# Shaping a nanobody against a TfoX/Sxy family protein

The nanobody covers a largely hydrophobic patch of beta strands on its target, flanked by loops that each present a phenylalanine and edged with basic side chains. The target is a TfoX/Sxy family protein from the Terrabacteria group, possibly a single domain of it.

Target sequence: MAYDELLAKRVQKTLAACGLEFIERKMFGGIAFMLNGNMCCGIIQDELVLRVGRETAREMIQDDHIRTMDFTGRPMHGFVMVEAEALMNNNSLFEWLEPAISFASSLPPK

Starting nanobody: QVQLVESGGGLVQAGGSLRLSCAASGFTLSSVTSGWYRQAPGKEREFVAAIAAGSDSTYYADSVKGRFTISRDNAKNTVYLQMNSLKPEDTAVYYCAVGSGPFVLEEELYPYWGQGTQVTVSS

Here is the predicted structure of the unmutated complex.
Amino acid sequence: MAYDELLAKRVQKTLAACGLEFIERKMFGGIAFMLNGNMCCGIIQDELVLRVGRETAREMIQDDHIRTMDFTGRPMHGFVMVEAEALMNNNSLFEWLEPAISFASSLPPK
Amino acid sequence: QVQLVESGGGLVQAGGSLRLSCAASGFTLSSVTSGWYRQAPGKEREFVAAIAAGSDSTYYADSVKGRFTISRDNAKNTVYLQMNSLKPEDTAVYYCAVGSGPFVLEEELYPYWGQGTQVTVSS
């Protein structure tokens, strides 16, 4: 399983344009973007994973393009996935990333 | 019902070895990401190692690379952590955890956890 490298470049450019220092972690066919040791977002295949925190995740899942992450019926709280169709526009990408950037920036460095 | 049961912990001298086991029921380990975490007294729980669903791909924390090996026996539905060259700083409760997807470093992405097994490394 591999991640969409063009989407990864878009994420890299967006984070850099925000003046953020980040580290990429590649694992098991996905890529994670870490801010100060905390996962901010990632990519699985062509979908964007956002770590936004529990409250924001509950709000965001009202959008038809966003779904929860879950395993055997248990939700992975604070994480959402954005489907590929919603990610077609660079301006749209920042709007998706902003809640994740805000949440990761609020966490203590690891 | 999903269950993870760790075993194999104990007291060992520095430089020694232990093998931890995590027996799973209620699901098939080859279809999930399996990981080991550990927590020393007074510290936050930290990632140790993970093995991918459906493959032999592994990922290790820097502090344990070259000393620890994660593996899976699909026939026994069990994941193992072989710990060699143990140091006093490896003293912790070790937890088995399972989840899905590739992001092994975030514990919120592991909805199921075992009860833990104590490993104590004496100097």

Structures and changes in binding are all computed predictions, with nothing measured at the bench. Numbering runs sequentially along each chain and follows no antibody scheme. Residues belong to the nanobody unless marked as the target's. Each round starts from the parent sequence, the best design so far.

## Round 1: S31->T

What does an extra methyl group in CDR1, through S31->T, do?

Result: Predicted affinity is about the same, and the parent sequence stays. Neither serine nor threonine makes a lasting contact with the target.

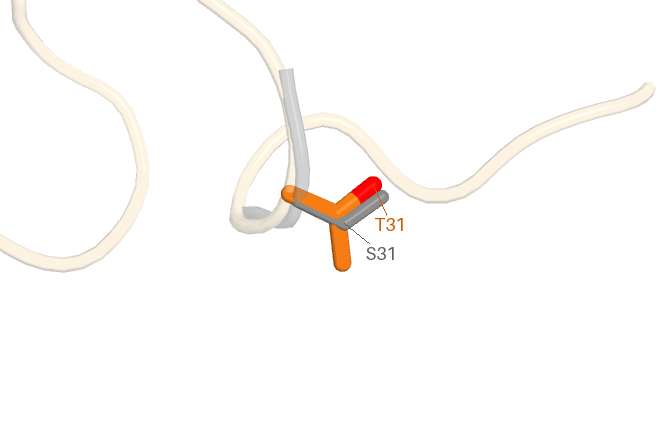
S31->T, with no target residue near enough to draw; close-ups show old side chains in gray, new ones in orange and target residues in blue. Each close-up shows one of several predicted models, with close polar atoms joined by dashes; a bond that most other predictions lack is treated as absent in the text.

## Round 2: S100->Q

How does CDR3 take a longer polar side chain, S100->Q?

Result: The substitution is strongly disfavored by the calculation. S100 rests against target F71, whereas the glutamine variant cannot be placed reliably on the target. There may be room here only for a small residue.

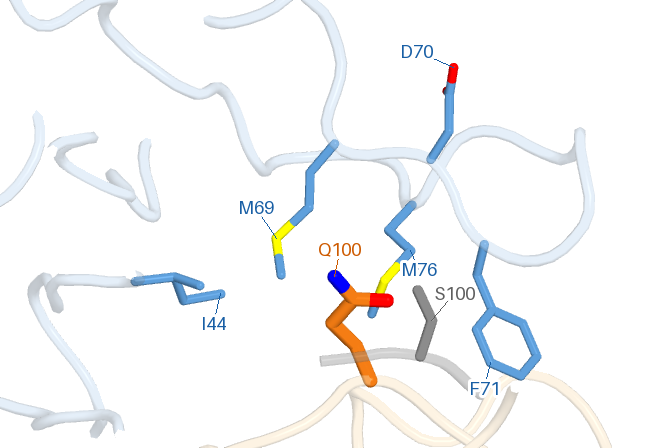
S100->Q beside target I44, M69, D70, F71 and M76.

## Round 3: P111->G and Y112->W

What follows from pairing P111->G with Y112->W at the end of CDR3?

Result: The modelled interface improves, and both substitutions are carried forward. Glycine gives up proline's packing against target F71, R74 and M76 but keeps the backbone hydrogen bond to target R74. Tryptophan lies against target F71 and R74 as tyrosine does, here without the hydrogen bond to target T72. A freer backbone or a broader ring could be responsible.

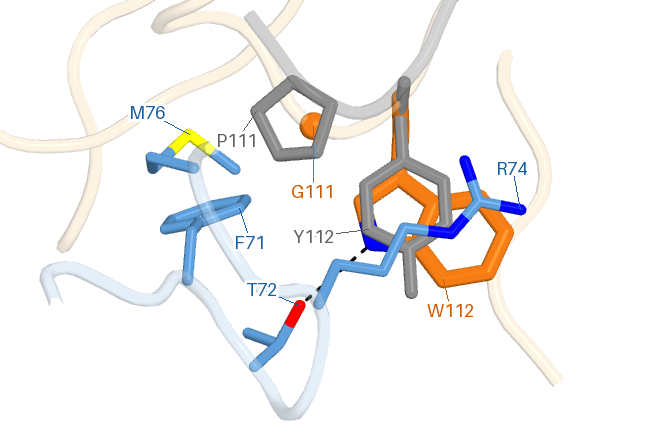
P111->G and Y112->W with target F71, T72, R74 and M76.

## Round 4: S100->G and F103->I

What happens when two CDR3 residues shrink, with S100->G and F103->I?

Result: Predicted affinity is much lower, and no dependable binding arrangement emerges. In the parent sequence, S100 touches target F71, while F103 sits among target I31, A32, M39, G42, I44 and V49. Isoleucine may fill that hydrophobic site poorly, though this round cannot separate the substitutions.

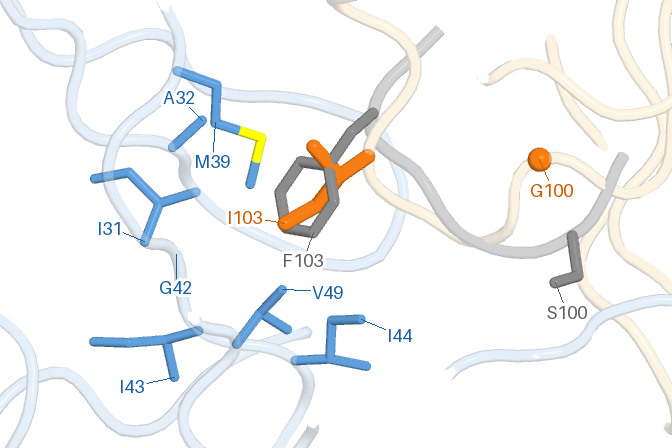
S100->G and F103->I, with target residues including I31, A32, M39 and I44.

## Round 5: A53->P and G111->P

How do two prolines fare, A53->P in CDR2 and G111->P in CDR3?

Result: The pair is predicted to impair binding. Position 53 has no steady contact either way. P111 recovers its packing on target F71, R74 and M76, and E106 gains a hydrogen bond to the backbone of target M39. These added contacts do not explain the decline; backbone restriction might.

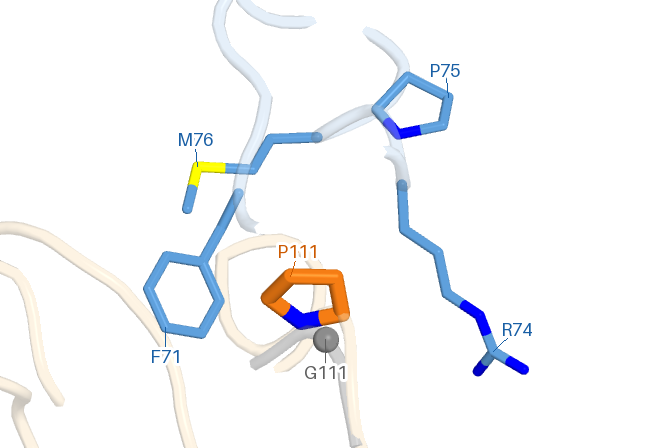
G111->P against target F71, R74, P75 and M76.

## Round 6: G101->T and V104->A

What if bulk shifts along CDR3, through G101->T and V104->A?

Result: The calculation favors this variant, which becomes the parent sequence. T101 reaches target I44, where glycine has no steady contact, and A104 keeps target F28 while releasing target M27. Elsewhere V2, T33 and F103 pick up target T72, F28 and G30, respectively. The nanobody may settle more closely, but neither substitution can be credited alone.

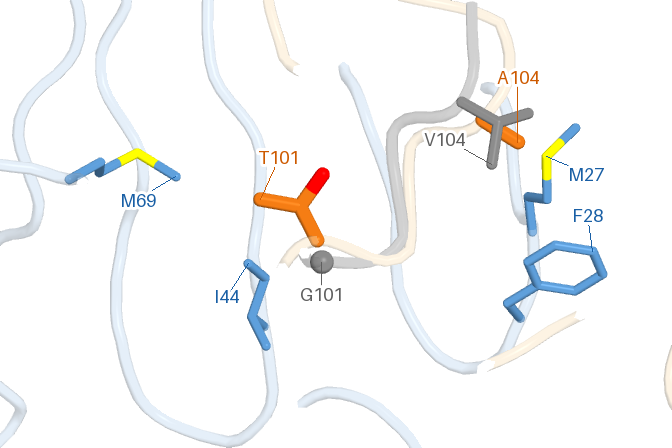
G101->T and V104->A near target M27, F28, I44 and M69.

## Round 7: S55->G

Does removing a CDR2 side chain with S55->G matter?

Result: The modelled interface is essentially unchanged, so S55 stays. Neither residue engages the target consistently.

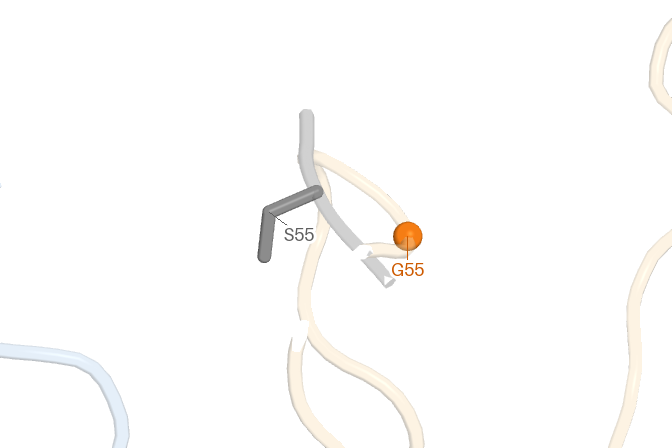
S55->G, with no target residue close enough to show.

## Round 8: L109->V

How does a shorter hydrophobic residue, L109->V, suit CDR3?

Result: The modelled interface deteriorates sharply. Leucine touches target M39, M76 and F79; valine misses the first of these, and L105 loses target R25. New contacts from S100 to the backbone of target D70 and from T101 to target M69 and M76 do not compensate. Valine's branching next to the backbone may reshape the loop.

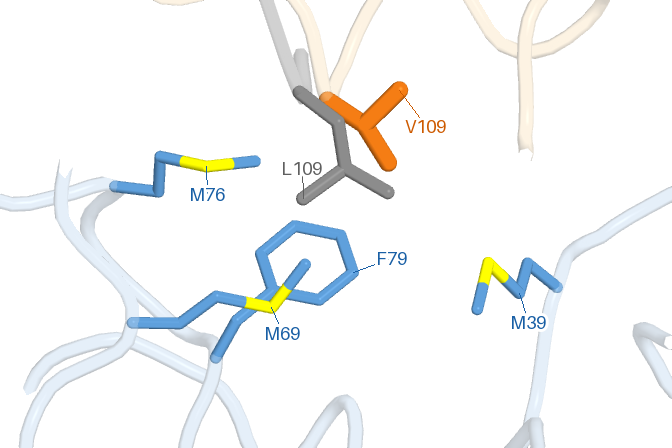
L109->V among target M39, M69, M76 and F79.

## Round 9: A52->L

What does a larger hydrophobic group in CDR2, A52->L, bring?

Result: Predicted affinity falls steeply. A52 lies against target F28, and with leucine the complex has no trustworthy arrangement. The target's ring probably leaves too little space for the larger side chain.

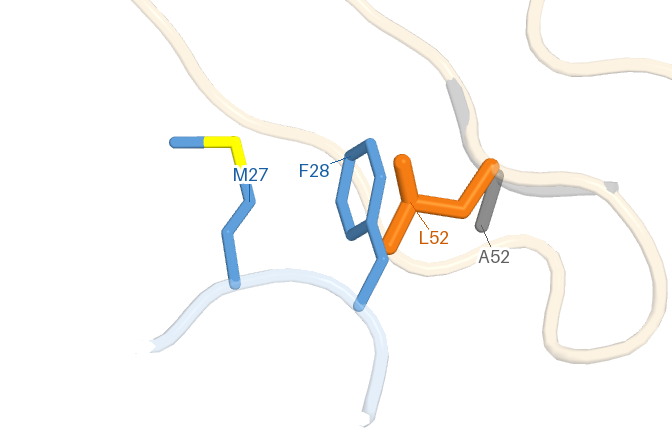
A52->L laid onto the earlier design's pose, beside target M27 and F28.

## Round 10: E108->D

What comes of E108->D, which shortens a CDR3 side chain and keeps its charge?

Result: It is predicted to impair binding severely. E108 forms a salt bridge with target R51 and leans on target F79, while the variant's placement is uncertain. Glutamate's extra methylene may be what lets it do both.

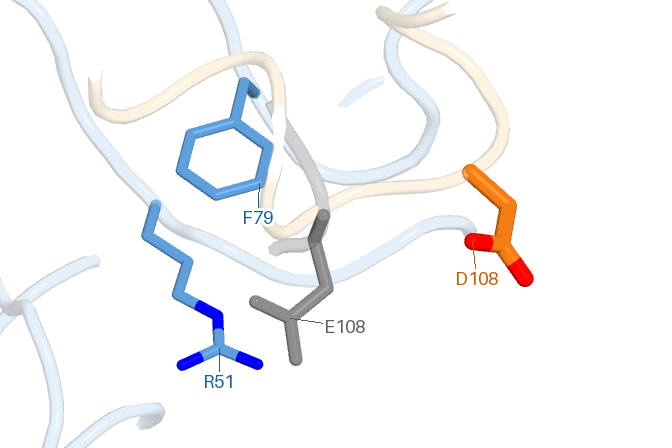
E108->D superimposed on the earlier design's pose, with target R51 and F79.

## Round 11: L109->N

How does a polar residue of similar outline, L109->N, compare in CDR3?

Result: The calculation heavily disfavors it and finds no convincing bound position. Leucine's partners, target M39, M76 and F79, are nonpolar, so an amide would probably shed water without gaining good hydrogen bonds.

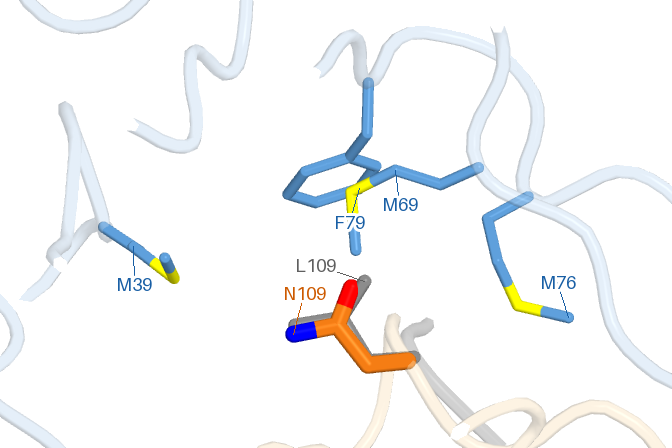
L109->N placed on the earlier design's pose, amid target M39, M69, M76 and F79.

## Round 12: L105->G and G111->P

What is the effect of combining L105->G and G111->P in CDR3?

Result: Predicted affinity is far lower. L105 lies across target R25 and M27, whereas glycine only grazes the methionine. P111 regains its packing, but T101, A104 and L109 lose target I44, F28 and M39, respectively. The loop seems to sit less well, and either substitution could contribute.

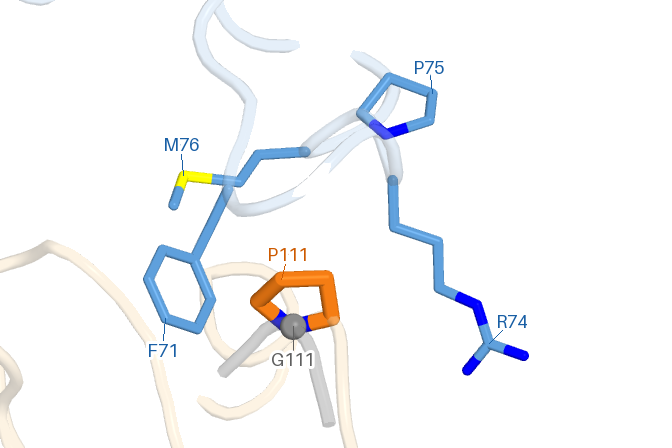
G111->P next to target F71, R74, P75 and M76.

## Round 13: S55->G and W112->Y

What happens when S55->G accompanies a return to tyrosine, W112->Y?

Result: The calculation has no clear preference, and the parent sequence stands. Position 55 still lacks steady contact, and E108 loses target F79. In this background either ring at 112 packs against target F71 and R74 and hydrogen bonds to target T72. This hints that G111 matters more than W112 in round 3.

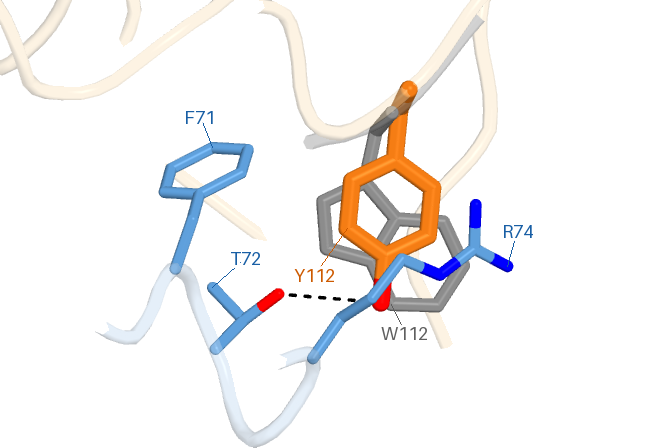
W112->Y with target F71, T72 and R74.

## Round 14: G99->N

Does adding a side chain near the start of CDR3, G99->N, make a difference?

Result: It is predicted to improve binding and joins the parent sequence. Neither residue contacts the target steadily, so the effect is presumably indirect, perhaps through loop shape. T101 gains target M76 and E108 gains a salt bridge with target K110, while L109 lets go of target M39.

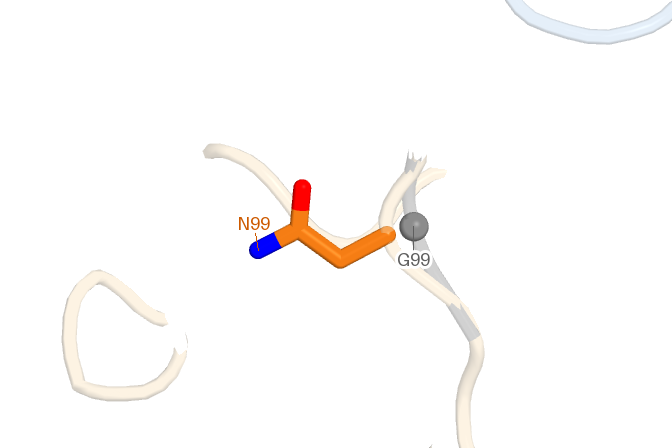
G99->N, with no target residue within drawing range.

## Round 15: S100->G and T101->G

How does CDR3 respond to adjacent glycines, S100->G and T101->G?

Result: Predicted affinity holds about level, and the pair is not adopted. S100's packing on target F71 and T101's on target I44 and M76 give way to glancing contacts with target F71. V2 loses target T72, F27 and V32 lose target F71, and L109 gains target M69. The contacts do not explain this tolerance, which points toward F103->I as the likelier problem in round 4.

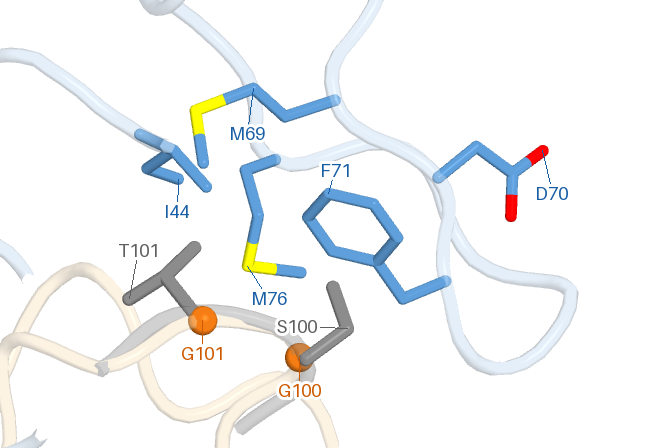
S100->G and T101->G near target I44, M69, D70, F71 and M76.

## Round 16: F103->E

What does exchanging a CDR3 ring for an acid, F103->E, do?

Result: The modelled interface deteriorates greatly, leaving no reliable placement. F103 nestles among target G30, I31, A32, M39, G42 and I44. Glutamate would remove the ring's broad packing and bring charge into a nonpolar site, both probably costly.

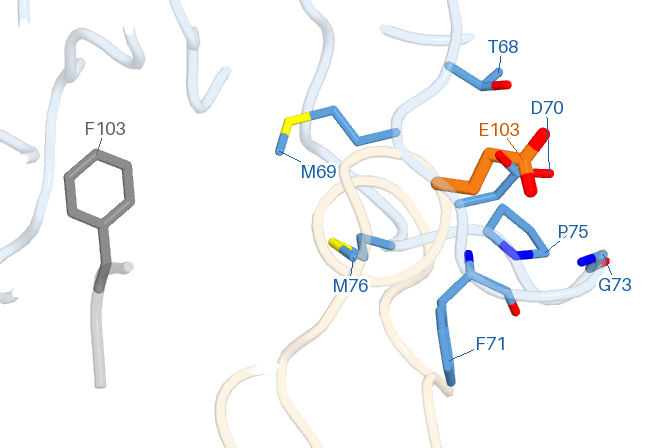
F103->E overlaid on the earlier design's pose, with target residues including M69, D70, F71 and M76.

## Round 17: E106->D and E108->D

What if two CDR3 acids shorten together, as E106->D and E108->D?

Result: The pair is disfavored by the calculation. D106 keeps target M39 but loses the salt bridge to target R25. D108 still pairs with target R51 but loses target K110 and F79. Reach seems to matter as well as charge, although the contacts do not show why the penalty is milder than in round 10.

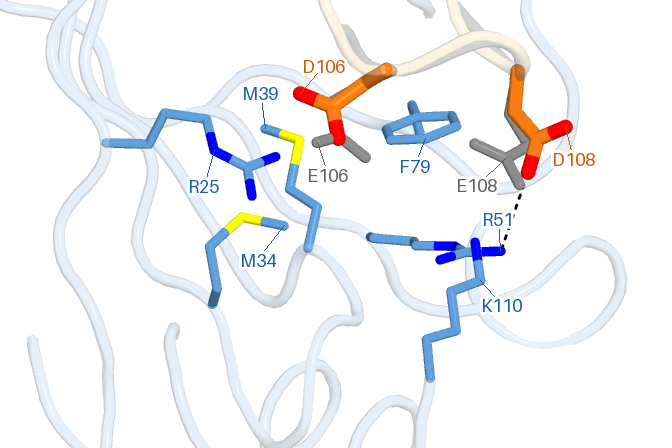
E106->D and E108->D with target R25, M34, M39, R51, F79 and K110.

## Round 18: L109->I

How does leucine's isomer fare in CDR3, with L109->I?

Result: Predicted affinity drops a long way. Both residues touch target F79, while elsewhere F103 gains target V49 and E106 loses its salt bridge with target R25. As with valine, branching close to the backbone may disturb the loop.

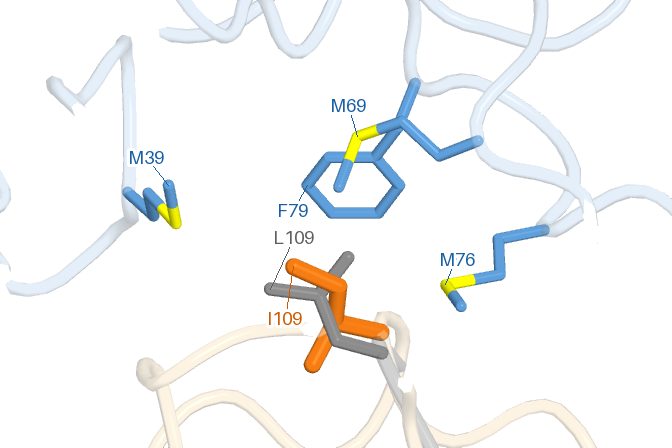
L109->I beside target M39, M69, M76 and F79.

## What this target wants from a binder

The best design comes from round 14 and carries G99->N, G101->T, V104->A, P111->G and Y112->W. The calculation favors it strongly over the start and models its interface with confidence.

Final nanobody: QVQLVESGGGLVQAGGSLRLSCAASGFTLSSVTSGWYRQAPGKEREFVAAIAAGSDSTYYADSVKGRFTISRDNAKNTVYLQMNSLKPEDTAVYYCAVNSTPFALEEELYGWWGQGTQVTVSS

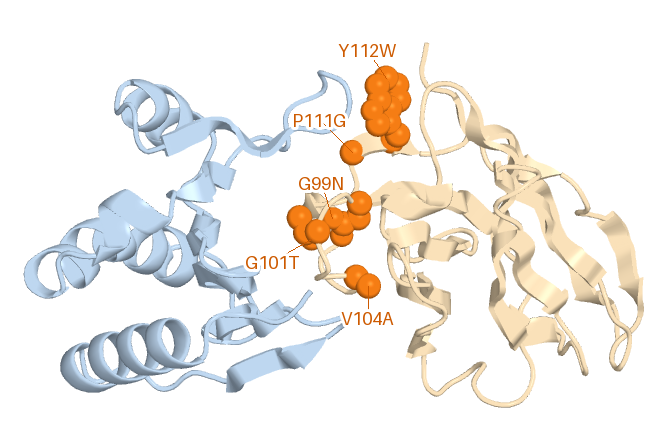
The whole final complex, with the target in pale blue, the nanobody in pale orange and side chains that differ from the start as orange spheres.

The predictions favor an interface carried by CDR3, with aromatic F103 on the target's hydrophobic strands and leucine specifically at 109, against target F79. At the basic rim they prefer long acids, with E106 reaching target R25 and E108 reaching target R51 and K110.

Around target F28, the favored design has small A52 and A104, with L105 nearby on target R25 and M27. Target F71 suits a small residue at 100 and either tryptophan or tyrosine at 112. N99 is favored without direct contact, while G111, T101 and A104 are supported only through paired substitutions.

The predictions argue against added bulk at 52 or 100, charge at 103, a shortened acid at 108, and polar or beta-branched residues at 109. They are indifferent to the small changes tried at 31 and 55.